Mutations in a minibinder against a DUF2089 domain-containing protein

The binder covered a mostly helical surface of a DUF2089 domain-containing protein from Bacillota, where hydrophobic side chains lay among charged and polar ones. All structures and binding effects described here come from prediction rather than measurement.

Target sequence: MSEWLENLADEDKVFIKRLVMNSGSLKKLSNEYNVSYPTIRLRIDKLIQKIQLVEGENNNFKSKIMQLVIDGKITLDVAYQIINFYDVERK

Starting binder, 88 residues: DDDAELAAKLRRLRRYIRRARRLMRRVFRTKGPISPKLKAEALAAVKKVEDLILDILNSIDDSMEELINELYSYYRAFSLFEVWLESQ

Three binder helices met the target, with helix 3 running along the middle of the site. Each candidate was compared with the baseline, the best design up to that point.

The first candidate, Arg21→Lys + Leu57→Tyr + Leu80→Lys, came out far behind in the prediction. It could not be placed reliably on the target. Binder Leu80, on helix 3, had lain against target Lys62 and Met66, where a positive charge may be unwelcome, but the other mutations could also have contributed.

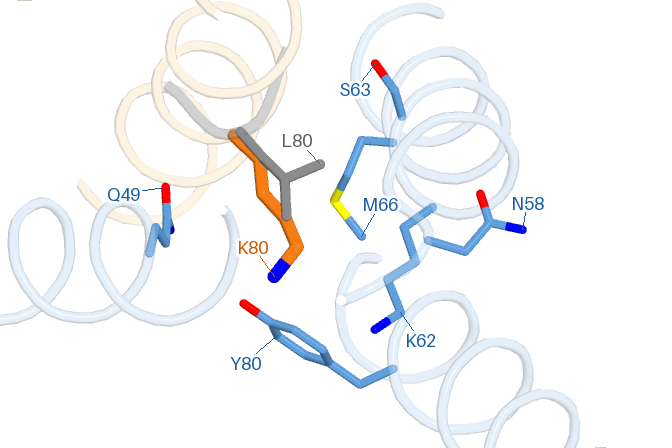
Leu80→Lys near target Gln49, Lys62 and Met66, with the old side chain gray, the new one orange and target residues blue. In every panel, a dashed line is a polar contact in that particular model; some don't hold up in repeat predictions, and the text doesn't count them.

Tyr75→Phe, on helix 3, left predicted binding essentially unchanged and was not kept. Both rings rested against target Leu42 and Lys46, suggesting that the hydroxyl added little.

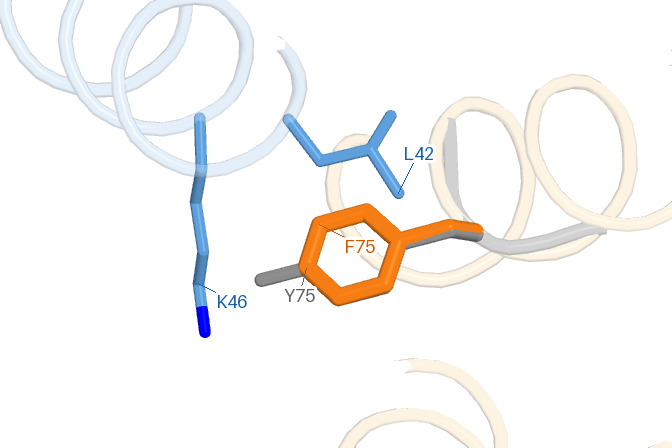
Tyr75→Phe beside target Leu42 and Lys46.

With Ile68→Val + Tyr72→Trp + Leu80→Val, all on helix 3, the modelled interface deteriorated. Binder Trp72 added contact with target Arg41, but the shorter valines gave up target Pro38 at position 68 and target Asn58 at position 80. That lost reach may have outweighed the larger ring.

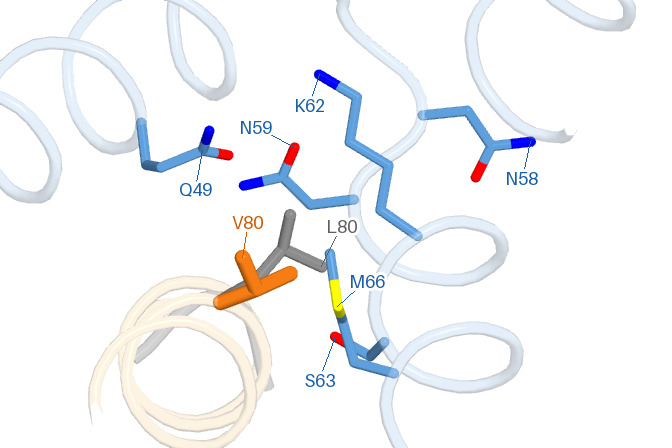
Leu80→Val among target Gln49, Lys62, Ser63 and Met66.

Leu80→Phe was predicted to bind better and became the baseline. The ring kept target Lys62, Ser63 and Met66 while losing Gln49 and Asn58, so the gain did not come from touching more residues. A broad, rigid face probably fitted the methionine and the lysine's hydrocarbon chain better. On helix 1, binder Arg21 and Arg25 also gained hydrogen bonds to the backbone of target Ile70.

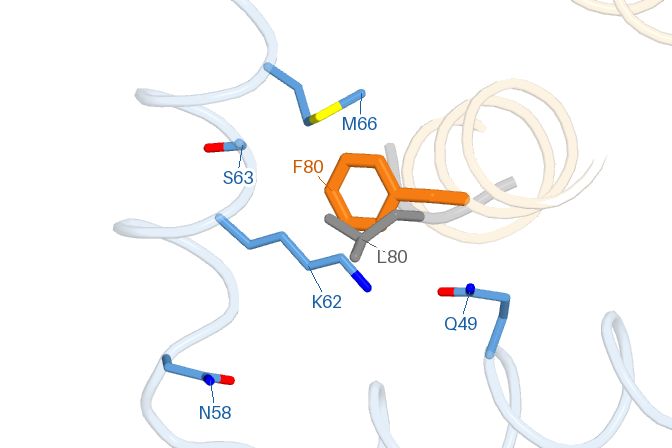
Leu80→Phe with target Lys62, Ser63 and Met66.

Predicted affinity was lower for Phe28→Leu + Leu54→Glu + Tyr72→Leu, one mutation on each helix. Binder Glu54 formed a salt bridge with target Arg43, but Leu28 lost target Ile70 and Leu72 lost target Arg41. The binder shifted and its hydrogen bonds to the Ile70 backbone disappeared, perhaps because the two rings had helped seat it.

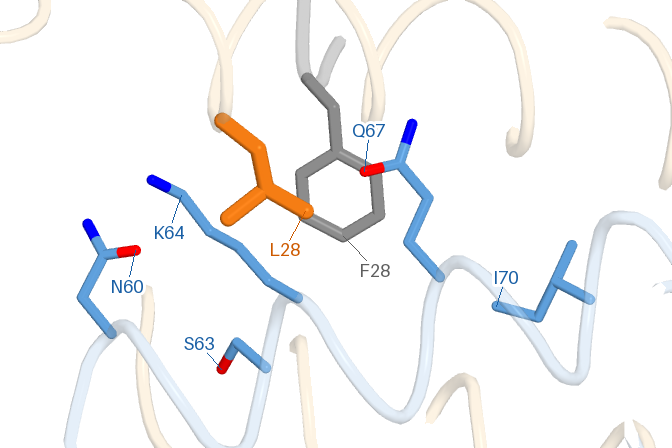
Phe28→Leu near target Ser63, Lys64, Gln67 and Ile70.

Ser79→Asn, on helix 3, reduced predicted binding. The amide added a hydrogen bond to the backbone of target Asp45, but binder Glu50 lost its salt bridge with target Lys46 and binder Tyr75 lost contact with Asp45. The larger side chain may have crowded these neighbors.

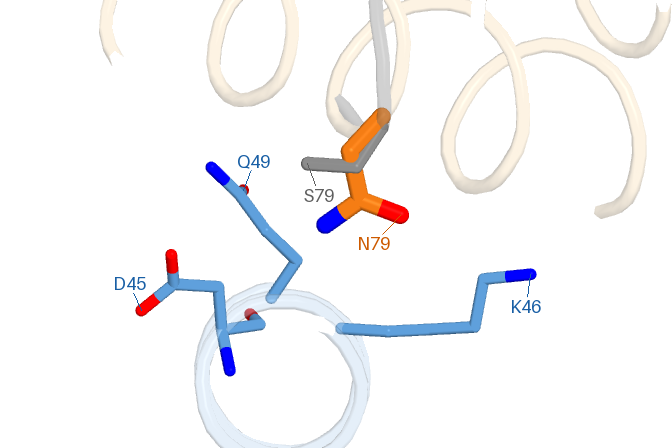
Ser79→Asn beside target Asp45, Lys46 and Gln49.

Phe28→Leu + Leu57→Tyr + Tyr75→Val was predicted to bind far worse. Binder Leu28 again lost target Ile70, and the binder again moved. Its Tyr57, on helix 2, no longer reached target Leu42, and its Val75 fell short of target Asp45. Packing thus thinned across the site, with no single mutation clearly responsible.

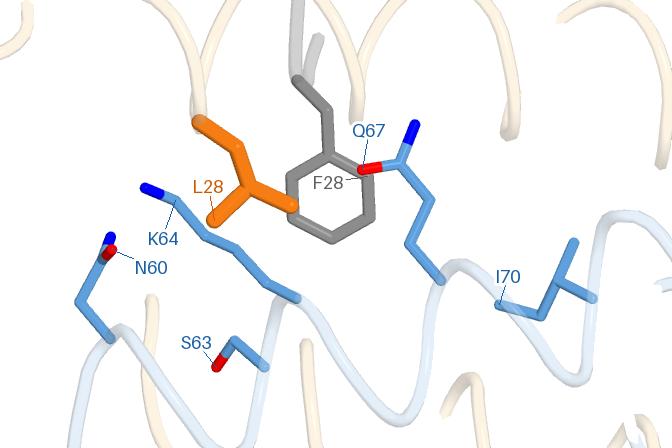
Phe28→Leu with target Lys64, Gln67 and Ile70.

Glu50→Ala + Ala77→Tyr + Phe80→Met came out behind in the prediction. Binder Tyr77, on helix 3, added contact with target Met66 and Val69, and the flexible Met80 reached target Ile83. However, Ala50 on helix 2 could not pair with target Lys46, and losing that salt bridge or the ring at position 80 may have cost more.

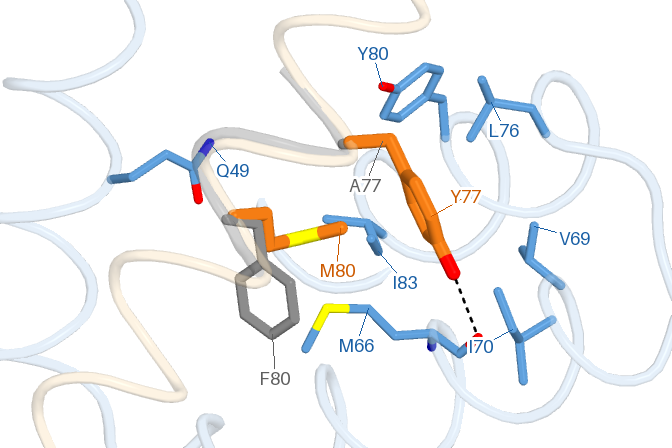
Ala77→Tyr + Phe80→Met near target Met66, Val69, Leu76 and Ile83.

Arg21→Ser alone sharply lowered predicted affinity. The arginine had lain along target Ile70 and hydrogen-bonded to its backbone, whereas serine made no lasting contact. Binder Leu54 and Leu57 also lost target Leu42, suggesting that this long helix 1 side chain steadied the whole binder.

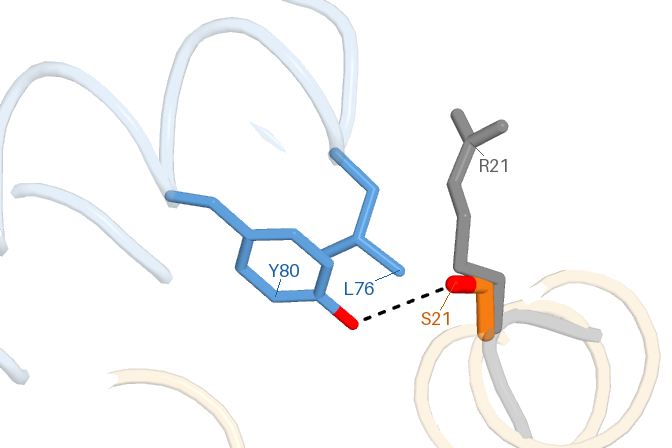
Arg21→Ser, with the old binder overlaid on the new pose and target Leu76 and Tyr80 drawn.

The modelled interface deteriorated greatly with Arg25→Lys + Ser79→Trp + Ser87→Glu. Binder Lys25 lacked the arginine's bonds to target Ile70 and Asp71, and Glu87, near the end of helix 3, lost target Leu53. Binder Trp79 spread from target Lys46 to Leu53, but the Glu50 salt bridge to Lys46 vanished, as with the earlier enlargement at position 79.

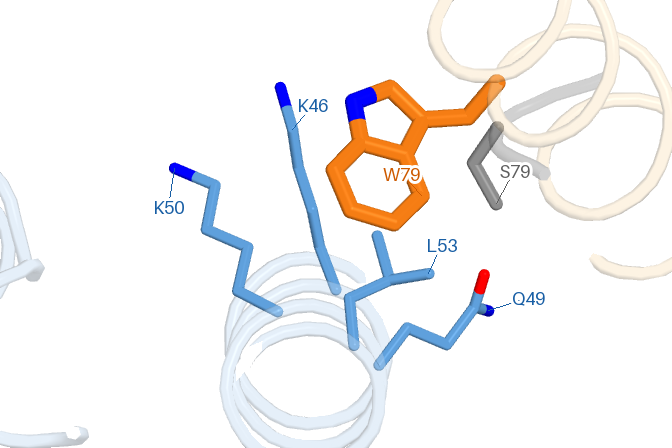
Ser79→Trp against target Lys46, Gln49, Lys50 and Leu53.

For Asn58→Met + Tyr74→Phe + Phe80→Gln, predicted binding was reduced. Binder Met58, on helix 2, traded a hydrogen bond to target Ser36 for contact with Val35, while Phe74 switched from target Leu76 to Ile70. Binder Gln80 hydrogen-bonded to target Asn58, but an amide probably covered target Met66 less well than a ring.

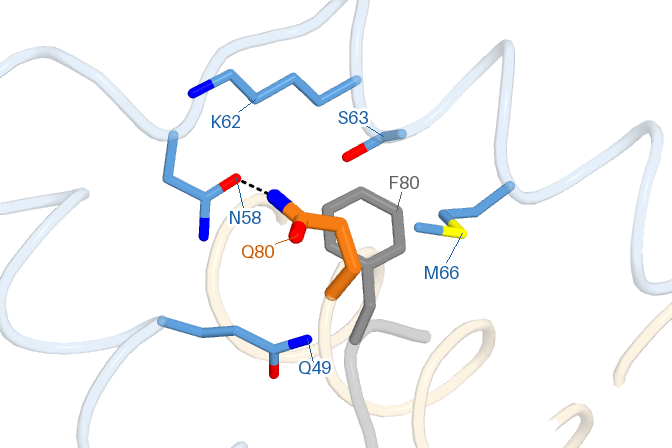
Phe80→Gln among target Gln49, Asn58, Lys62 and Met66.

Arg25→His + Phe80→Trp + Phe81→Ile improved predicted binding and was carried forward. Binder Trp80 retained the phenylalanine's partners, extended to target Gln49, Leu53 and Asn59, and hydrogen-bonded to target Ser63. Binder His25 held target Asp71 through a hydrogen bond, and Ile81 kept target Met66 and Ile70. The indole, a large ring that can also donate a hydrogen bond, plausibly suited this partly polar pocket, although it was not tested alone.

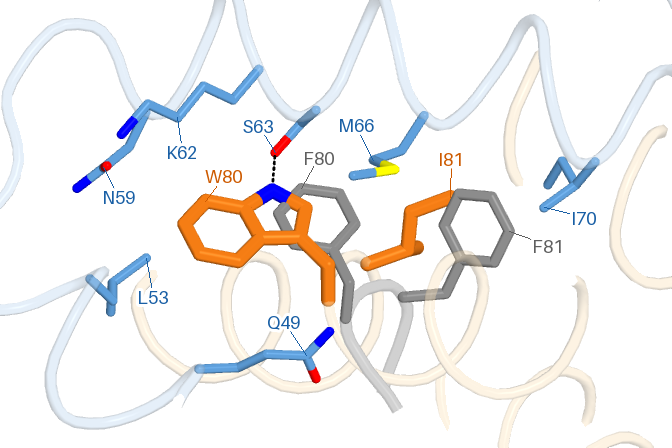
Phe80→Trp + Phe81→Ile with target Gln49, Leu53, Ser63, Met66 and Ile70.

Leu54→Asn + Tyr72→Glu + Glu82→Gln made no appreciable difference to predicted affinity, and the baseline stood. Binder Asn54 only grazed the target, Glu72 formed a salt bridge with target Arg41, and Gln82 on helix 3 replaced its salt bridge to target Lys46 with a hydrogen bond. Gains and losses may have cancelled.

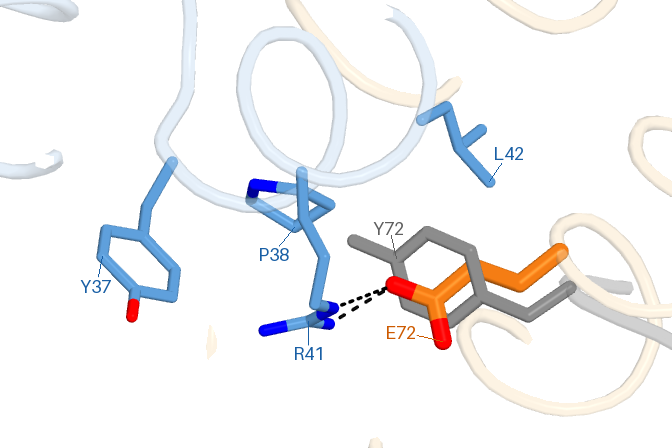
Tyr72→Glu beside target Arg41 and Leu42.

Ile17→Gln + Leu57→Ser + Tyr75→Gln was predicted to bind worse. Binder position 17, on helix 1, lost a faint contact with target Ile70, and Ser57 no longer touched target Pro38. Binder Gln75 still met target Leu42, but Tyr72 came away from it. Smaller or more polar side chains probably covered the target's proline and leucine poorly.

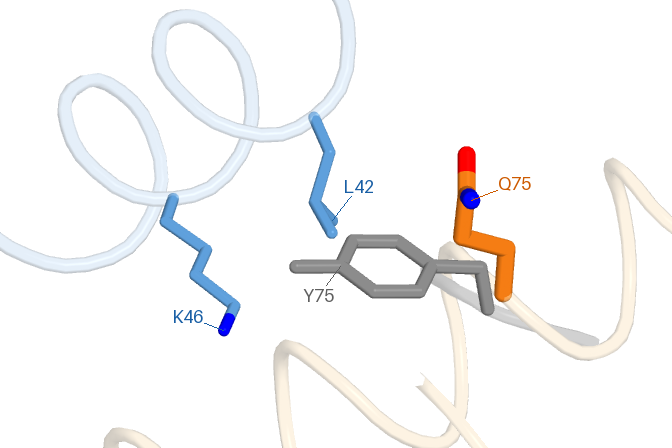
Tyr75→Gln near target Leu42 and Lys46.

Predicted binding was about the same with Leu54→Thr, which was not retained. Threonine kept target Leu42 but lost Pro38 and Thr39, so those contacts from helix 2 appeared dispensable.

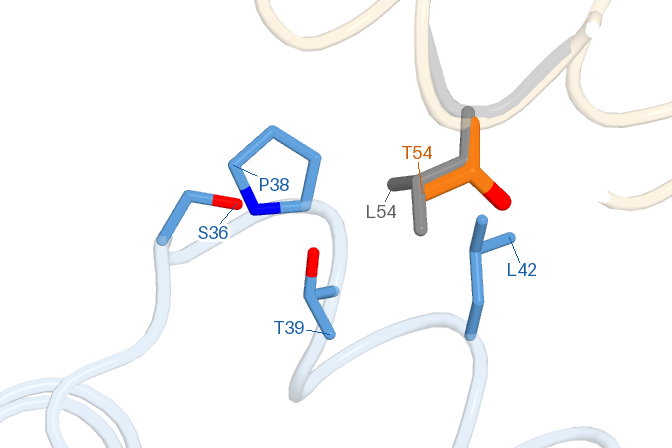
Leu54→Thr near target Pro38, Thr39 and Leu42.

Leu54→Glu finished level with the baseline in the prediction and was set aside. Glutamate touched target Leu42 and hydrogen-bonded to target Thr39. This tolerance suggested that the earlier setback involving Glu54 arose from its companion mutations, although the baseline had since changed.

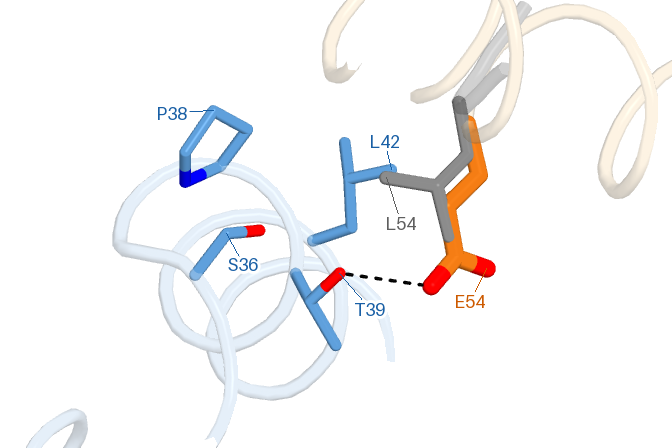
Leu54→Glu near target Pro38, Thr39 and Leu42.

Glu50→Lys + Tyr75→Arg + Trp84→Tyr fell far behind in the prediction. No dependable binding arrangement emerged. Binder Glu50 had paired with target Lys46, so two new positive charges nearby may have been repelled. The candidate also gave up the helix 3 indole that had spanned target Leu53, Asn59, Asn60 and Ser63.

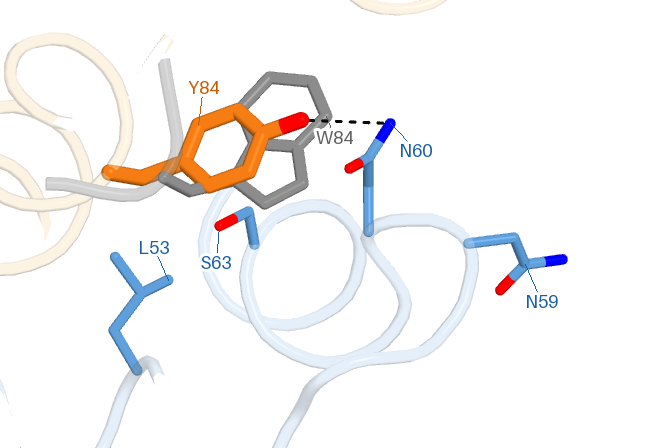
Trp84→Tyr with target Leu53, Asn59, Asn60 and Ser63.

Predicted affinity was much lower with Phe28→Leu + Asn58→Ser + Ala77→Leu. Binder Leu28 left target Ser63 and Lys64, Ser58 lost the hydrogen bond to target Ser36, and Leu77 met target Leu76 instead of Val69. The binder shifted, as in every candidate containing Leu28, though that mutation was never isolated.

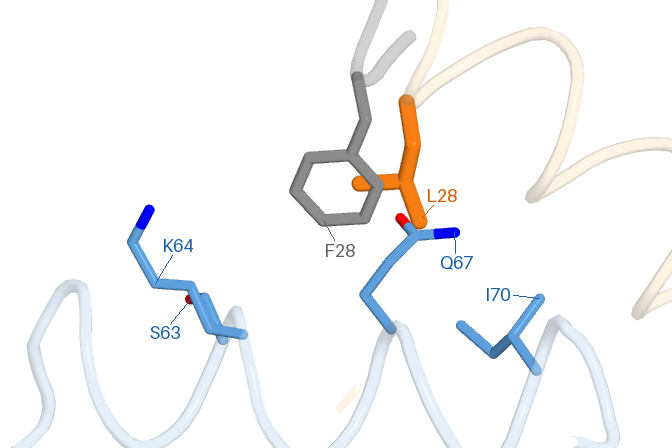
Phe28→Leu near target Ser63, Lys64, Gln67 and Ile70.

With Tyr75→Trp + Arg76→Trp + Phe78→Leu, all on helix 3, the modelled interface improved, and the mutations were kept. Binder Arg76 had formed a salt bridge with target Asp45 but sat close to the like-charged target Arg41. Tryptophan gave up both interactions, added packing against target Ile48, Gln49, Met66 and Tyr80, and hydrogen-bonded to that tyrosine. Binder Trp75 extended from target Leu42 to Asp45 and Lys46, while Leu78 kept target Ile70. Fuller packing and less repulsion probably helped, but the individual contributions were not separated.

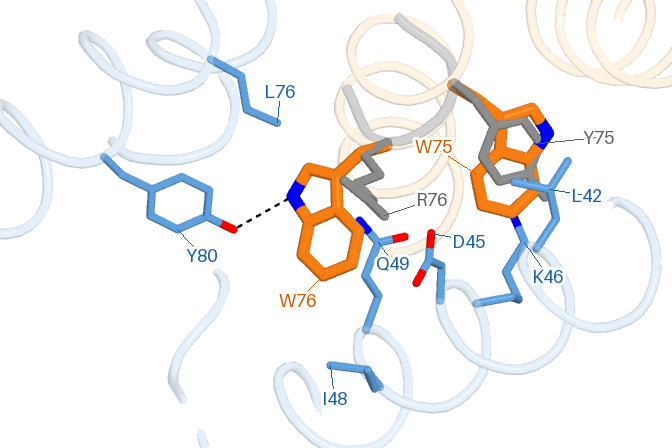
Arg76→Trp + Tyr75→Trp against target Leu42, Asp45, Lys46, Ile48 and Tyr80.

That candidate was the best overall, with a confidently modelled interface and predicted binding far above the start. It carried Arg25→His + Tyr75→Trp + Arg76→Trp + Phe78→Leu + Leu80→Trp + Phe81→Ile.

Final binder: DDDAELAAKLRRLRRYIRRARRLMHRVFRTKGPISPKLKAEALAAVKKVEDLILDILNSIDDSMEELINELYSYWWALSWIEVWLESQ

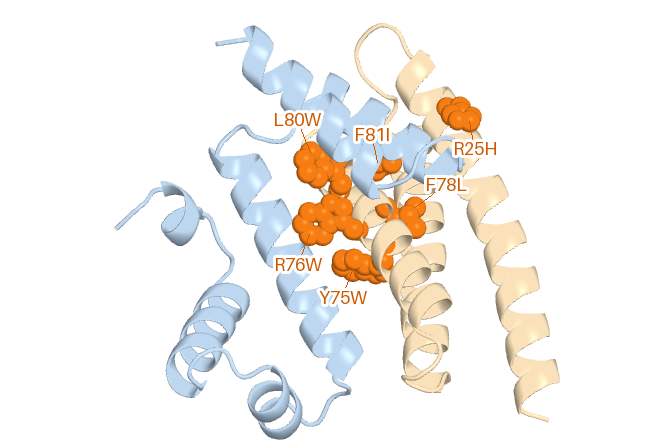
The final complex, with the target pale blue, the binder pale orange and side chains that differ from the start as orange spheres.

For this target, the predictions favored large aromatic side chains along binder helix 3. The clearest case was position 80, facing target Lys62, Ser63 and Met66. Tryptophans at 75 and 76, covering target Leu42, Ile48 and Tyr80, were supported only as part of a group. The best design also held target Ile70 with hydrophobic residues at 78 and 81, and retained Trp84 against target Asn60 and Ser63.

Around this core, the predictions favored a long hydrogen-bond donor, arginine, at binder position 21 beside target Ile70 and Asp71, and a small serine at 79. Evidence from combined mutations more tentatively supported keeping binder Phe28 against target Gln67, Leu57 against target Pro38, Asn58 bonded to target Ser36 and Glu50 paired with target Lys46. Binder position 54 tolerated polar and acidic residues. The changes to avoid were shortening position 21, enlarging 79 and, less certainly, enlarging 77, removing the ring at 80 or adding positive charge near target Lys46.